Design review of a minibinder against a phage gp6-like head-tail connector protein

A phenylalanine on one of the target's helices is the landmark of this site, with side chains from both helix 1 and helix 4 of the binder gathered around it. The target is a phage gp6-like head-tail connector protein from Xanthomonadaceae, and the binder is an 82-residue minibinder.

Target sequence: MIIELADAKQSLPVIHDADDELISSQIAAAQDFIEEYIGRSVPWTDGADPPSAVPVPFLIQQAARLLVDDYYFKKSDNTEAVRRMLNPYRINWGV

Starting design: SDAEMMNKIPSLLIIAKRTGDVSKLEQVRDIVKSKYFKALSLENLQDVHVVFDVFRDLIKGNPELLKVLEEIIKIVEDLIRQ

Structure prediction before any mutation:
């Protein structure tokens, strides 16, 4: 999972458990958006031998929190900010 | 720890932006002034700087929030340059 449920709940904030299933599905939707935008799975592996998973970058985690905030509150206020945080991680720019 | 400090900043920023609560940014200011934050790696400082710069645009319609965030950005930029 790109961010933990507890982390998403902290930034909304939500202290009850009634929306846990909803927020978990919104985290999954945020991960799908991010992976589609940057063109690779999150986390991804490095090119080492043996390969290891790259820890999810801070910027990607913040983008996920912003997307969940938009989804939970039914807004699209954060889309440009999300793209700015994700752009450094895009592969195949301009194709 | 670095992880705990880094985890607090994202939530405080999002709450401040959504609610207009300047006290959340004042907590971020306290974090960036800490000696612990000064010890962060250059890579971590640069990542946090990007986040703050993006949030500056998100809150530019709120002068009270903007004033505090600009102060925070200056502190981080000074740390990066040293």
């Amino acid at each position: 999972m790109i961010i933990e449920l507890a982390d998403a709940k902290q930034s909304l904030p939500v202290i009850h458990d009634a929306d846990d299933e909803l927020i978990s599905s919104q985290i999954a939707a945020a991960q799908d958006f991010i992976e589609e935008y940057i063109g690779r799975s999150v986390p991804w592996t490095d090119g080492a031998d043996p390969p290891s998973a790259v820890p999810v970058p801070f910027l990607i985690q913040q983008a996920a929190r912003l997307l969940v905030d938009d989804y939970y509150f039914k807004k699209s206020d954060n889309t440009e900010a999300v793209r700015r945080m994700l752009n450094p991680y895009r592969i195949n720019w301009g194709v | 720890s670095d992880a705990e400090m880094m985890n607090k900043i994202p939530s405080l920023l999002i709450i401040a932006k959504r609610t207009g609560d300047v006290s959340k940014l004042e907590q971020v200011r306290d974090i960036v002034k800490s000696k612990y934050f000064k010890a962060l790696s250059l890579e971590n400082l640069q990542d946090v700087h990007v986040v703050f710069d993006v949030f500056r645009d998100l809150i530019k319609g709120n002068p009270e929030l903007l004033k505090v965030l600009e102060e925070i950005i200056k502190i981080v930029e000074d740390l990066i340059r040293q």

In the starting design, binder residues M6, P10, V48 and V51 surround that phenylalanine, target F58. Helix 1 continues past target Q10, S11 and R65 and places binder R18 beside target D69. Helix 4 covers target L59, A81 and M85, and presents binder D53 and D57 to target R84. All structures and binding outcomes here are computed predictions, not measurements. Each mutant is made from the current lead, the best design up to that point, and compared with it.

1. S11->Q, in helix 1 of the binder, is predicted to be tolerated, with binding about unchanged. The serine lies against target Q10 and S11 and hydrogen bonds to target R65. Glutamine keeps the packing but bonds to target D7 and Q10 instead, so one polar arrangement seems to substitute evenly for another. The starting design remains the current lead.

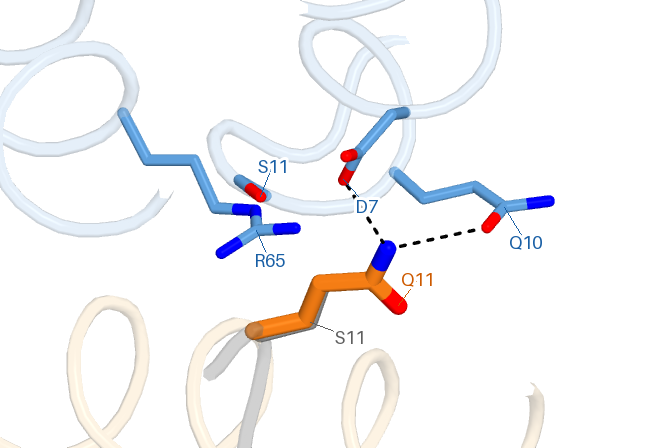
Binder S11->Q with target D7, Q10, S11 and R65, showing the old side chain in gray, the new one in orange and target residues in blue. Each close-up shows one of several predicted models, with close polar atoms joined by dashes; a bond that most other predictions lack is treated as absent in the text.

2. A3->Q, near the beginning of helix 1, gives a predicted gain. Alanine has no lasting contact with the target, and the longer glutamine only grazes target Q61. Elsewhere, binder S11 acquires a hydrogen bond to target Q10, while binder P10 and F55 lose their packing against target R65 and M85, respectively. A small shift in how the binder sits may be responsible, but the contacts offer no clear explanation. This mutant becomes the current lead.

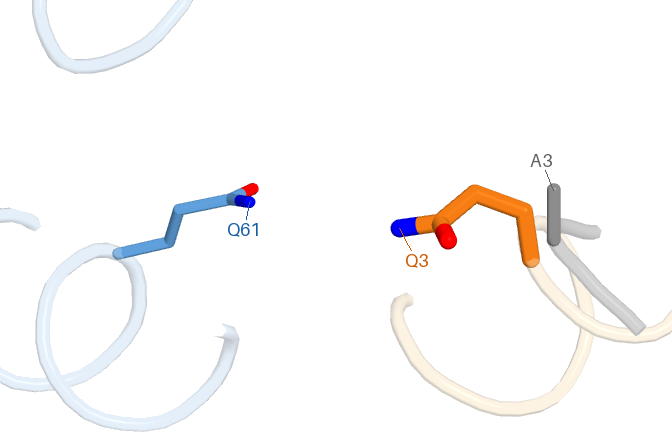
Binder A3->Q, shown with target Q61.

3. With M6->F in helix 1, computed binding goes down. Both side chains rest on target F58, but a rigid ring may fit there less easily than a flexible methionine. Binder S11 loses its hydrogen bonds to target Q10 and R65, and new contacts elsewhere, including a hydrogen bond from binder D47 to target Y89, apparently fail to compensate. M6 stays.

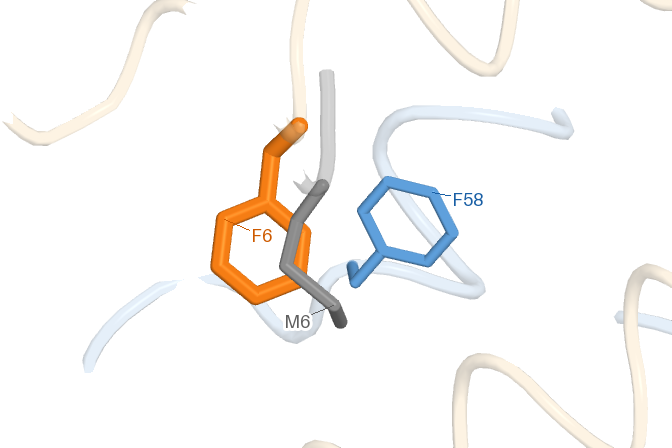
Binder M6->F beside target F58.

4. I14->A in helix 1 and V51->T in helix 4 together bring a large predicted loss. In the current lead, I14 lies against target S11 and L66, and V51 against target F58, Q62 and M85. The mutant cannot be placed reliably on the target, so its contacts are unknown. Alanine removes nonpolar bulk and threonine puts a hydroxyl into largely hydrophobic surroundings. Either could cause the loss, and neither is kept.

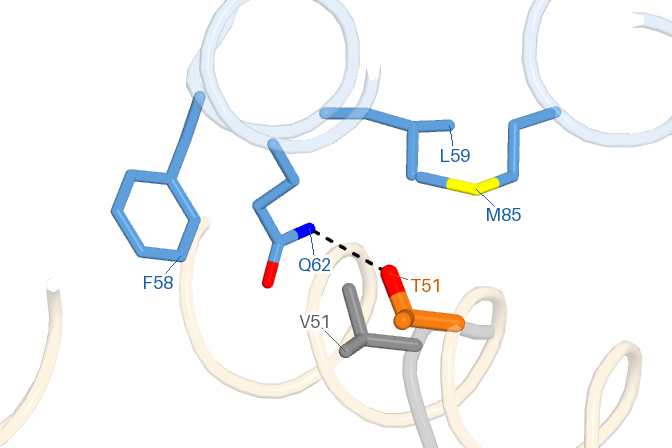
Binder V51->T among target F58, L59, Q62 and M85.

5. The mutant combining S11->D in helix 1 with L58->A in helix 4 is expected to be a far weaker binder. Binder S11 had been hydrogen bonding to target Q10 and R65, and binder L58 had been covering target A81. No dependable model of the new complex emerges. A charged aspartate may not reproduce the bonding of a hydroxyl, and alanine may be too short to reach A81, but the two effects cannot be separated. The current lead is unchanged.

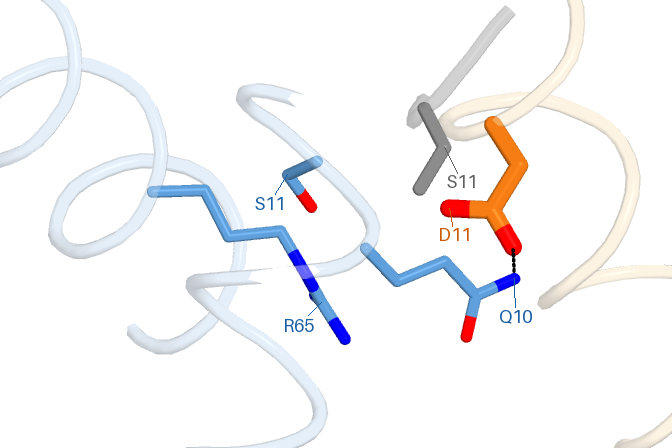
Binder S11->D with target Q10, S11 and R65.

6. D47->S, in helix 4, is expected to hurt. Aspartate and serine both touch target F58, and the mutant even restores packing between binder F55 and target M85. The contacts do not account for the loss, although the size or charge of aspartate could matter. D47 is retained.

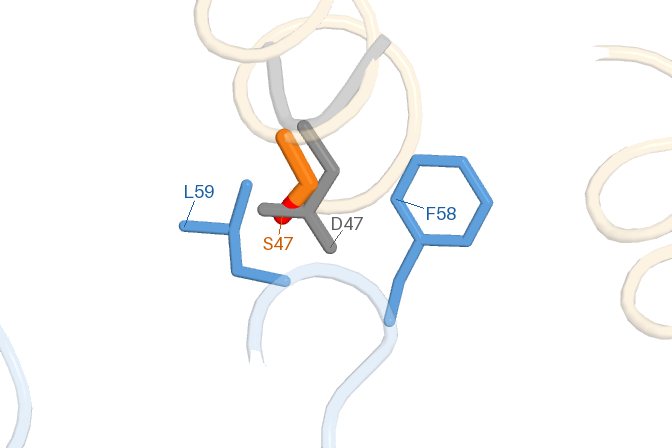
Binder D47->S next to target F58 and L59.

7. L58->F, further along helix 4, is predicted to be severely damaging. The binder's leucine sits against target A81, whereas the phenylalanine mutant has no convincing bound arrangement. The small side chain of A81 probably lets the helices approach closely, leaving a space that suits leucine but not a broad, flat ring. The leucine stays.

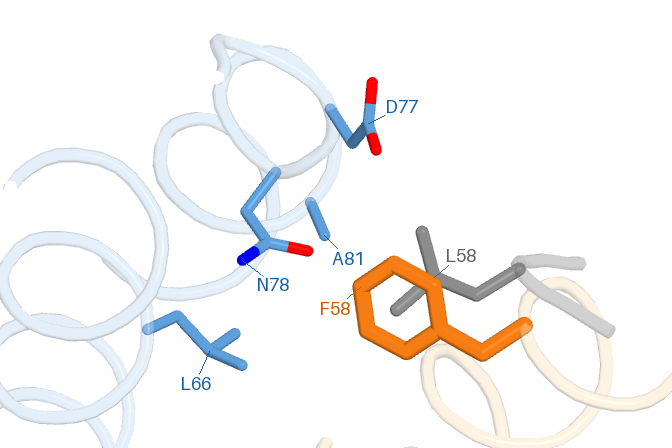
Binder L58->F amid target L66, D77, N78 and A81.

8. Pairing D53->N with D57->E, both in helix 4, gives a predicted loss. Each aspartate forms a salt bridge with target R84 in the current lead. The neutral N53 makes no consistent contact, and E57, although still acidic, only brushes the arginine. Binder S11 also loses its hydrogen bond to target R65. Holding R84 seems to depend on reach as well as charge, though the share of each mutation is unknown. Both aspartates remain.

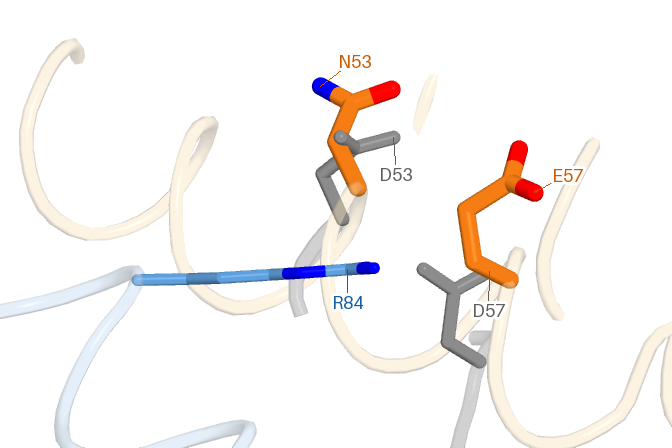
Binder D53->N and D57->E with target R84.

9. When S11->N in helix 1 accompanies V51->K in helix 4, computed binding goes down sharply. The serine had been bonded to target Q10 and R65, and the valine tucked against target F58, Q62 and M85. The mutant's placement is too uncertain for new contacts to be read. Burying a charged lysine is the likelier problem, since another amide, glutamine, is tolerated at binder position 11, but neither mutation is tested alone. Both are dropped.

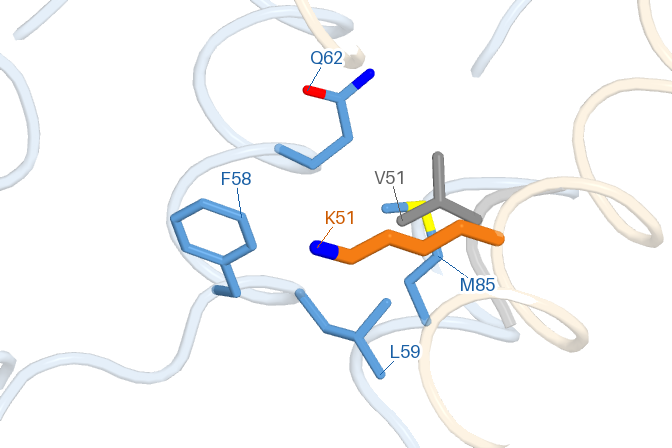
Binder V51->K with target F58, L59, Q62 and M85.

10. R18->W, in helix 1, produces a large predicted loss. The arginine forms a salt bridge with target D69, hydrogen bonds to the backbone of target L12, and lies along target L12 and F73. With tryptophan, no trustworthy complex is predicted. Its ring offers plenty of surface but lacks the positive charge and slender reach that this part of the target appears to favor. R18 is kept.

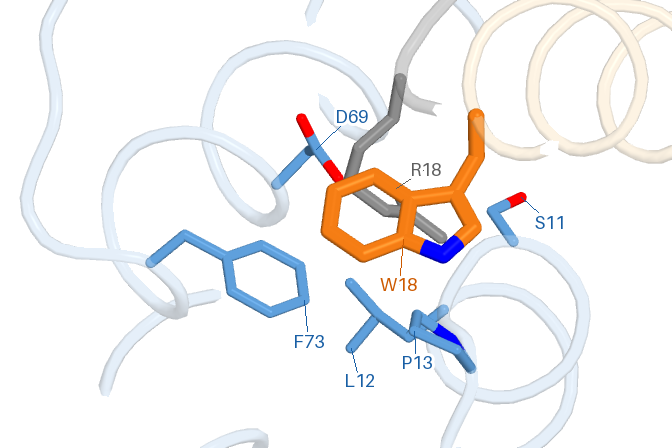
Binder R18->W with target S11, L12, P13, D69 and F73.

11. R18->M in helix 1 together with L58->A in helix 4 is expected to hurt greatly. Methionine resembles the flexible stem of arginine but cannot replace its salt bridge to target D69, and alanine removes most of the side chain that met target A81. The binding mode is unresolved, so these explanations rest on the old contacts, and either mutation could dominate. The current lead stands.

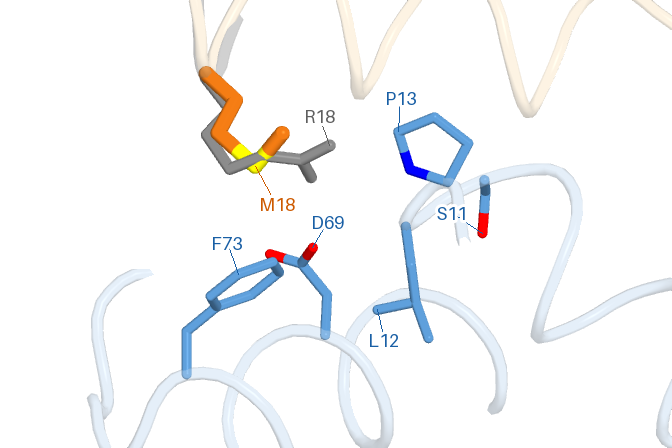
Binder R18->M, with the mutant superimposed on the earlier design's pose, alongside target S11, L12, P13, D69 and F73.

12. N7->F in helix 1 and D57->G in helix 4 are jointly predicted to be damaging. N7 lightly touches target Q10, F58, Q61, Q62 and R65, while phenylalanine finds no stable partner. Glycine gives up the salt bridge to target R84 and may also loosen the helix. Binder P10 and F55 gain some packing, but binder S11 loses its hydrogen bonds to target Q10 and R65. The polar losses plausibly outweigh the added packing, and neither mutation is carried forward.

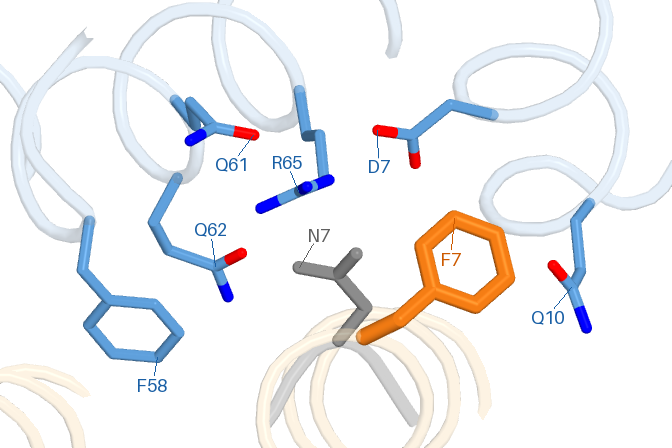
Binder N7->F with target D7, Q10, F58, Q61, Q62 and R65.

13. The mutant carrying S11->T in helix 1 and V51->I in helix 4 is expected to be a stronger binder. Threonine preserves the hydroxyl, the hydrogen bond to target R65 and the packing against target Q10 and S11. Isoleucine keeps the valine's contacts with target F58, Q62 and M85 and extends to L59, although binder V48 loses touch with F58. Better filling of this hydrophobic patch is a reasonable explanation, but threonine may contribute too. Both mutations enter the current lead.

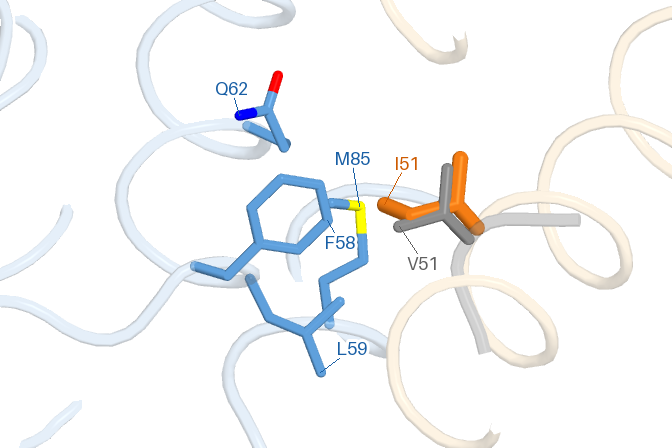
Binder V51->I among target F58, L59, Q62 and M85.

14. With P10->H in helix 1 and F52->L in helix 4, computed binding goes up. Proline rests against target F58 and Q62. Histidine leaves F58, lies against target Q62 and L66, and hydrogen bonds to Q62, as binder N7 now also does. Removing a proline may additionally make helix 1 more regular. Neither residue at binder position 52 steadily touches the target, so any effect there is probably indirect. The two mutations share the credit and both join the current lead.

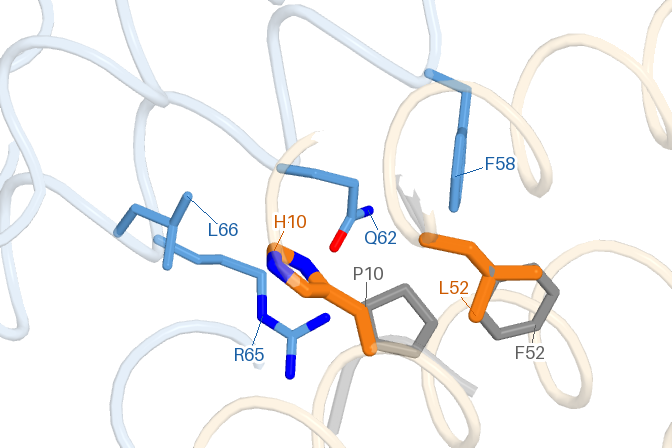
Binder P10->H and F52->L with target F58, Q62, R65 and L66.

15. I14->H, in helix 1, leads to a large predicted loss. Isoleucine fits against target S11 and L66. Histidine instead contacts target D69 and hydrogen bonds both to it and to the backbone of target S11, while binder T11 loses its packing against that serine. The new bonds appear to be a poor exchange for nonpolar contact, perhaps because the polar ring must shed water to make them. I14 stays.

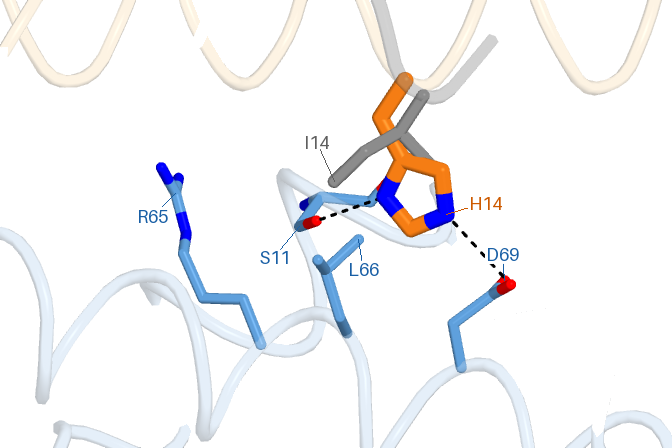
Binder I14->H with target S11, R65, L66 and D69.

16. H10->V, in helix 1, is predicted to be advantageous. Valine gives up the histidine's hydrogen bond to target Q62 and its contact with target L66, and settles against target F58 and Q62. It may offer the nonpolar fit of proline without the backbone restriction. Binder K17 is also no longer near the like charge of target K75, though the same change accompanies a loss in mutant 3. Binder R18 loses its contacts with target L12, which suggests they are dispensable. This mutant becomes the current lead.

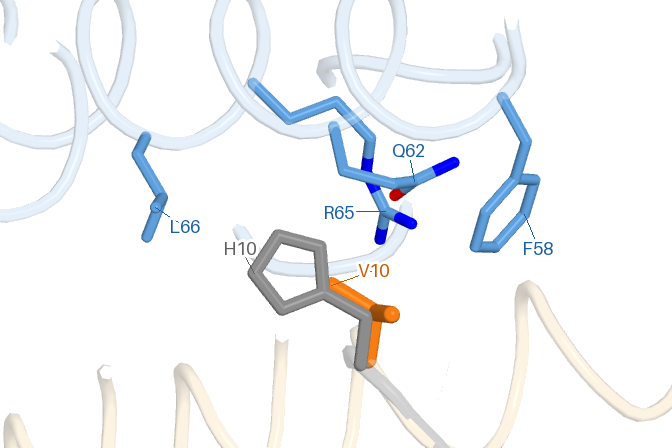
Binder H10->V with target F58, Q62, R65 and L66.

Mutant 16 is the best design overall. It differs from the start by A3->Q, P10->V, S11->T, V51->I and F52->L, its interface is modelled with confidence, and it is expected to be a far stronger binder than the starting design.

Final design: SDQEMMNKIVTLLIIAKRTGDVSKLEQVRDIVKSKYFKALSLENLQDVHVILDVFRDLIKGNPELLKVLEEIIKIVEDLIRQ

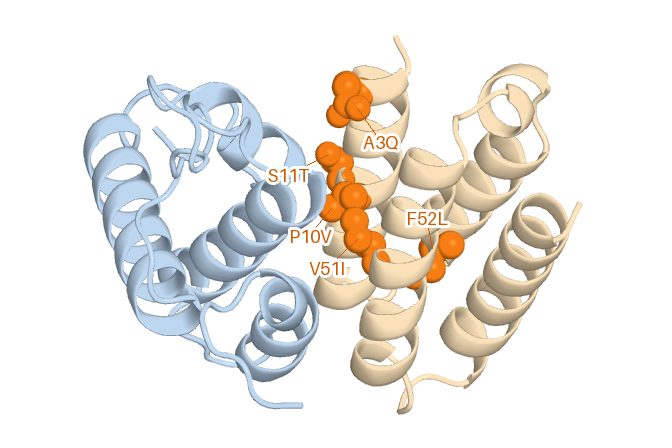
The whole final complex, with the target in pale blue, the binder in pale orange and the side chains that differ from the start as orange spheres.

The predictions favor a binder that surrounds target F58 and L59 with nonaromatic, mostly hydrophobic side chains. In the final design these are M6 and V10 from helix 1, and D47, V50 and I51 from helix 4. The nonpolar surface continues with binder I14 against target L66 and binder L58 against target A81, where branched aliphatic side chains fare best among those tried. Binder V54 and F55 complete this surface, although they, like V50, are never varied.

Around that core, the predictions favor matched polar partners: arginine at binder position 18 for target D69 and F73, aspartates at positions 53 and 57 for target R84, and a small hydroxyl side chain at position 11 for target Q10 and R65, with glutamine also tolerated. In the final model, binder N7 hydrogen bonds to target Q62, and binder K17 pairs with target D77 and N78. Glutamine is preferred to alanine at binder position 3, for reasons that remain unclear.

The single mutations argue against aromatic rings at binder positions 6, 18 and 58, histidine at 14 and serine at 47. The paired mutations argue, less decisively, against a polar or charged residue at 51, alanine at 14 or 58, and disturbing the aspartates that face target R84. Where a hydrogen bond competes with aliphatic packing, as at binder positions 10 and 14, the best predicted binding comes with valine or isoleucine.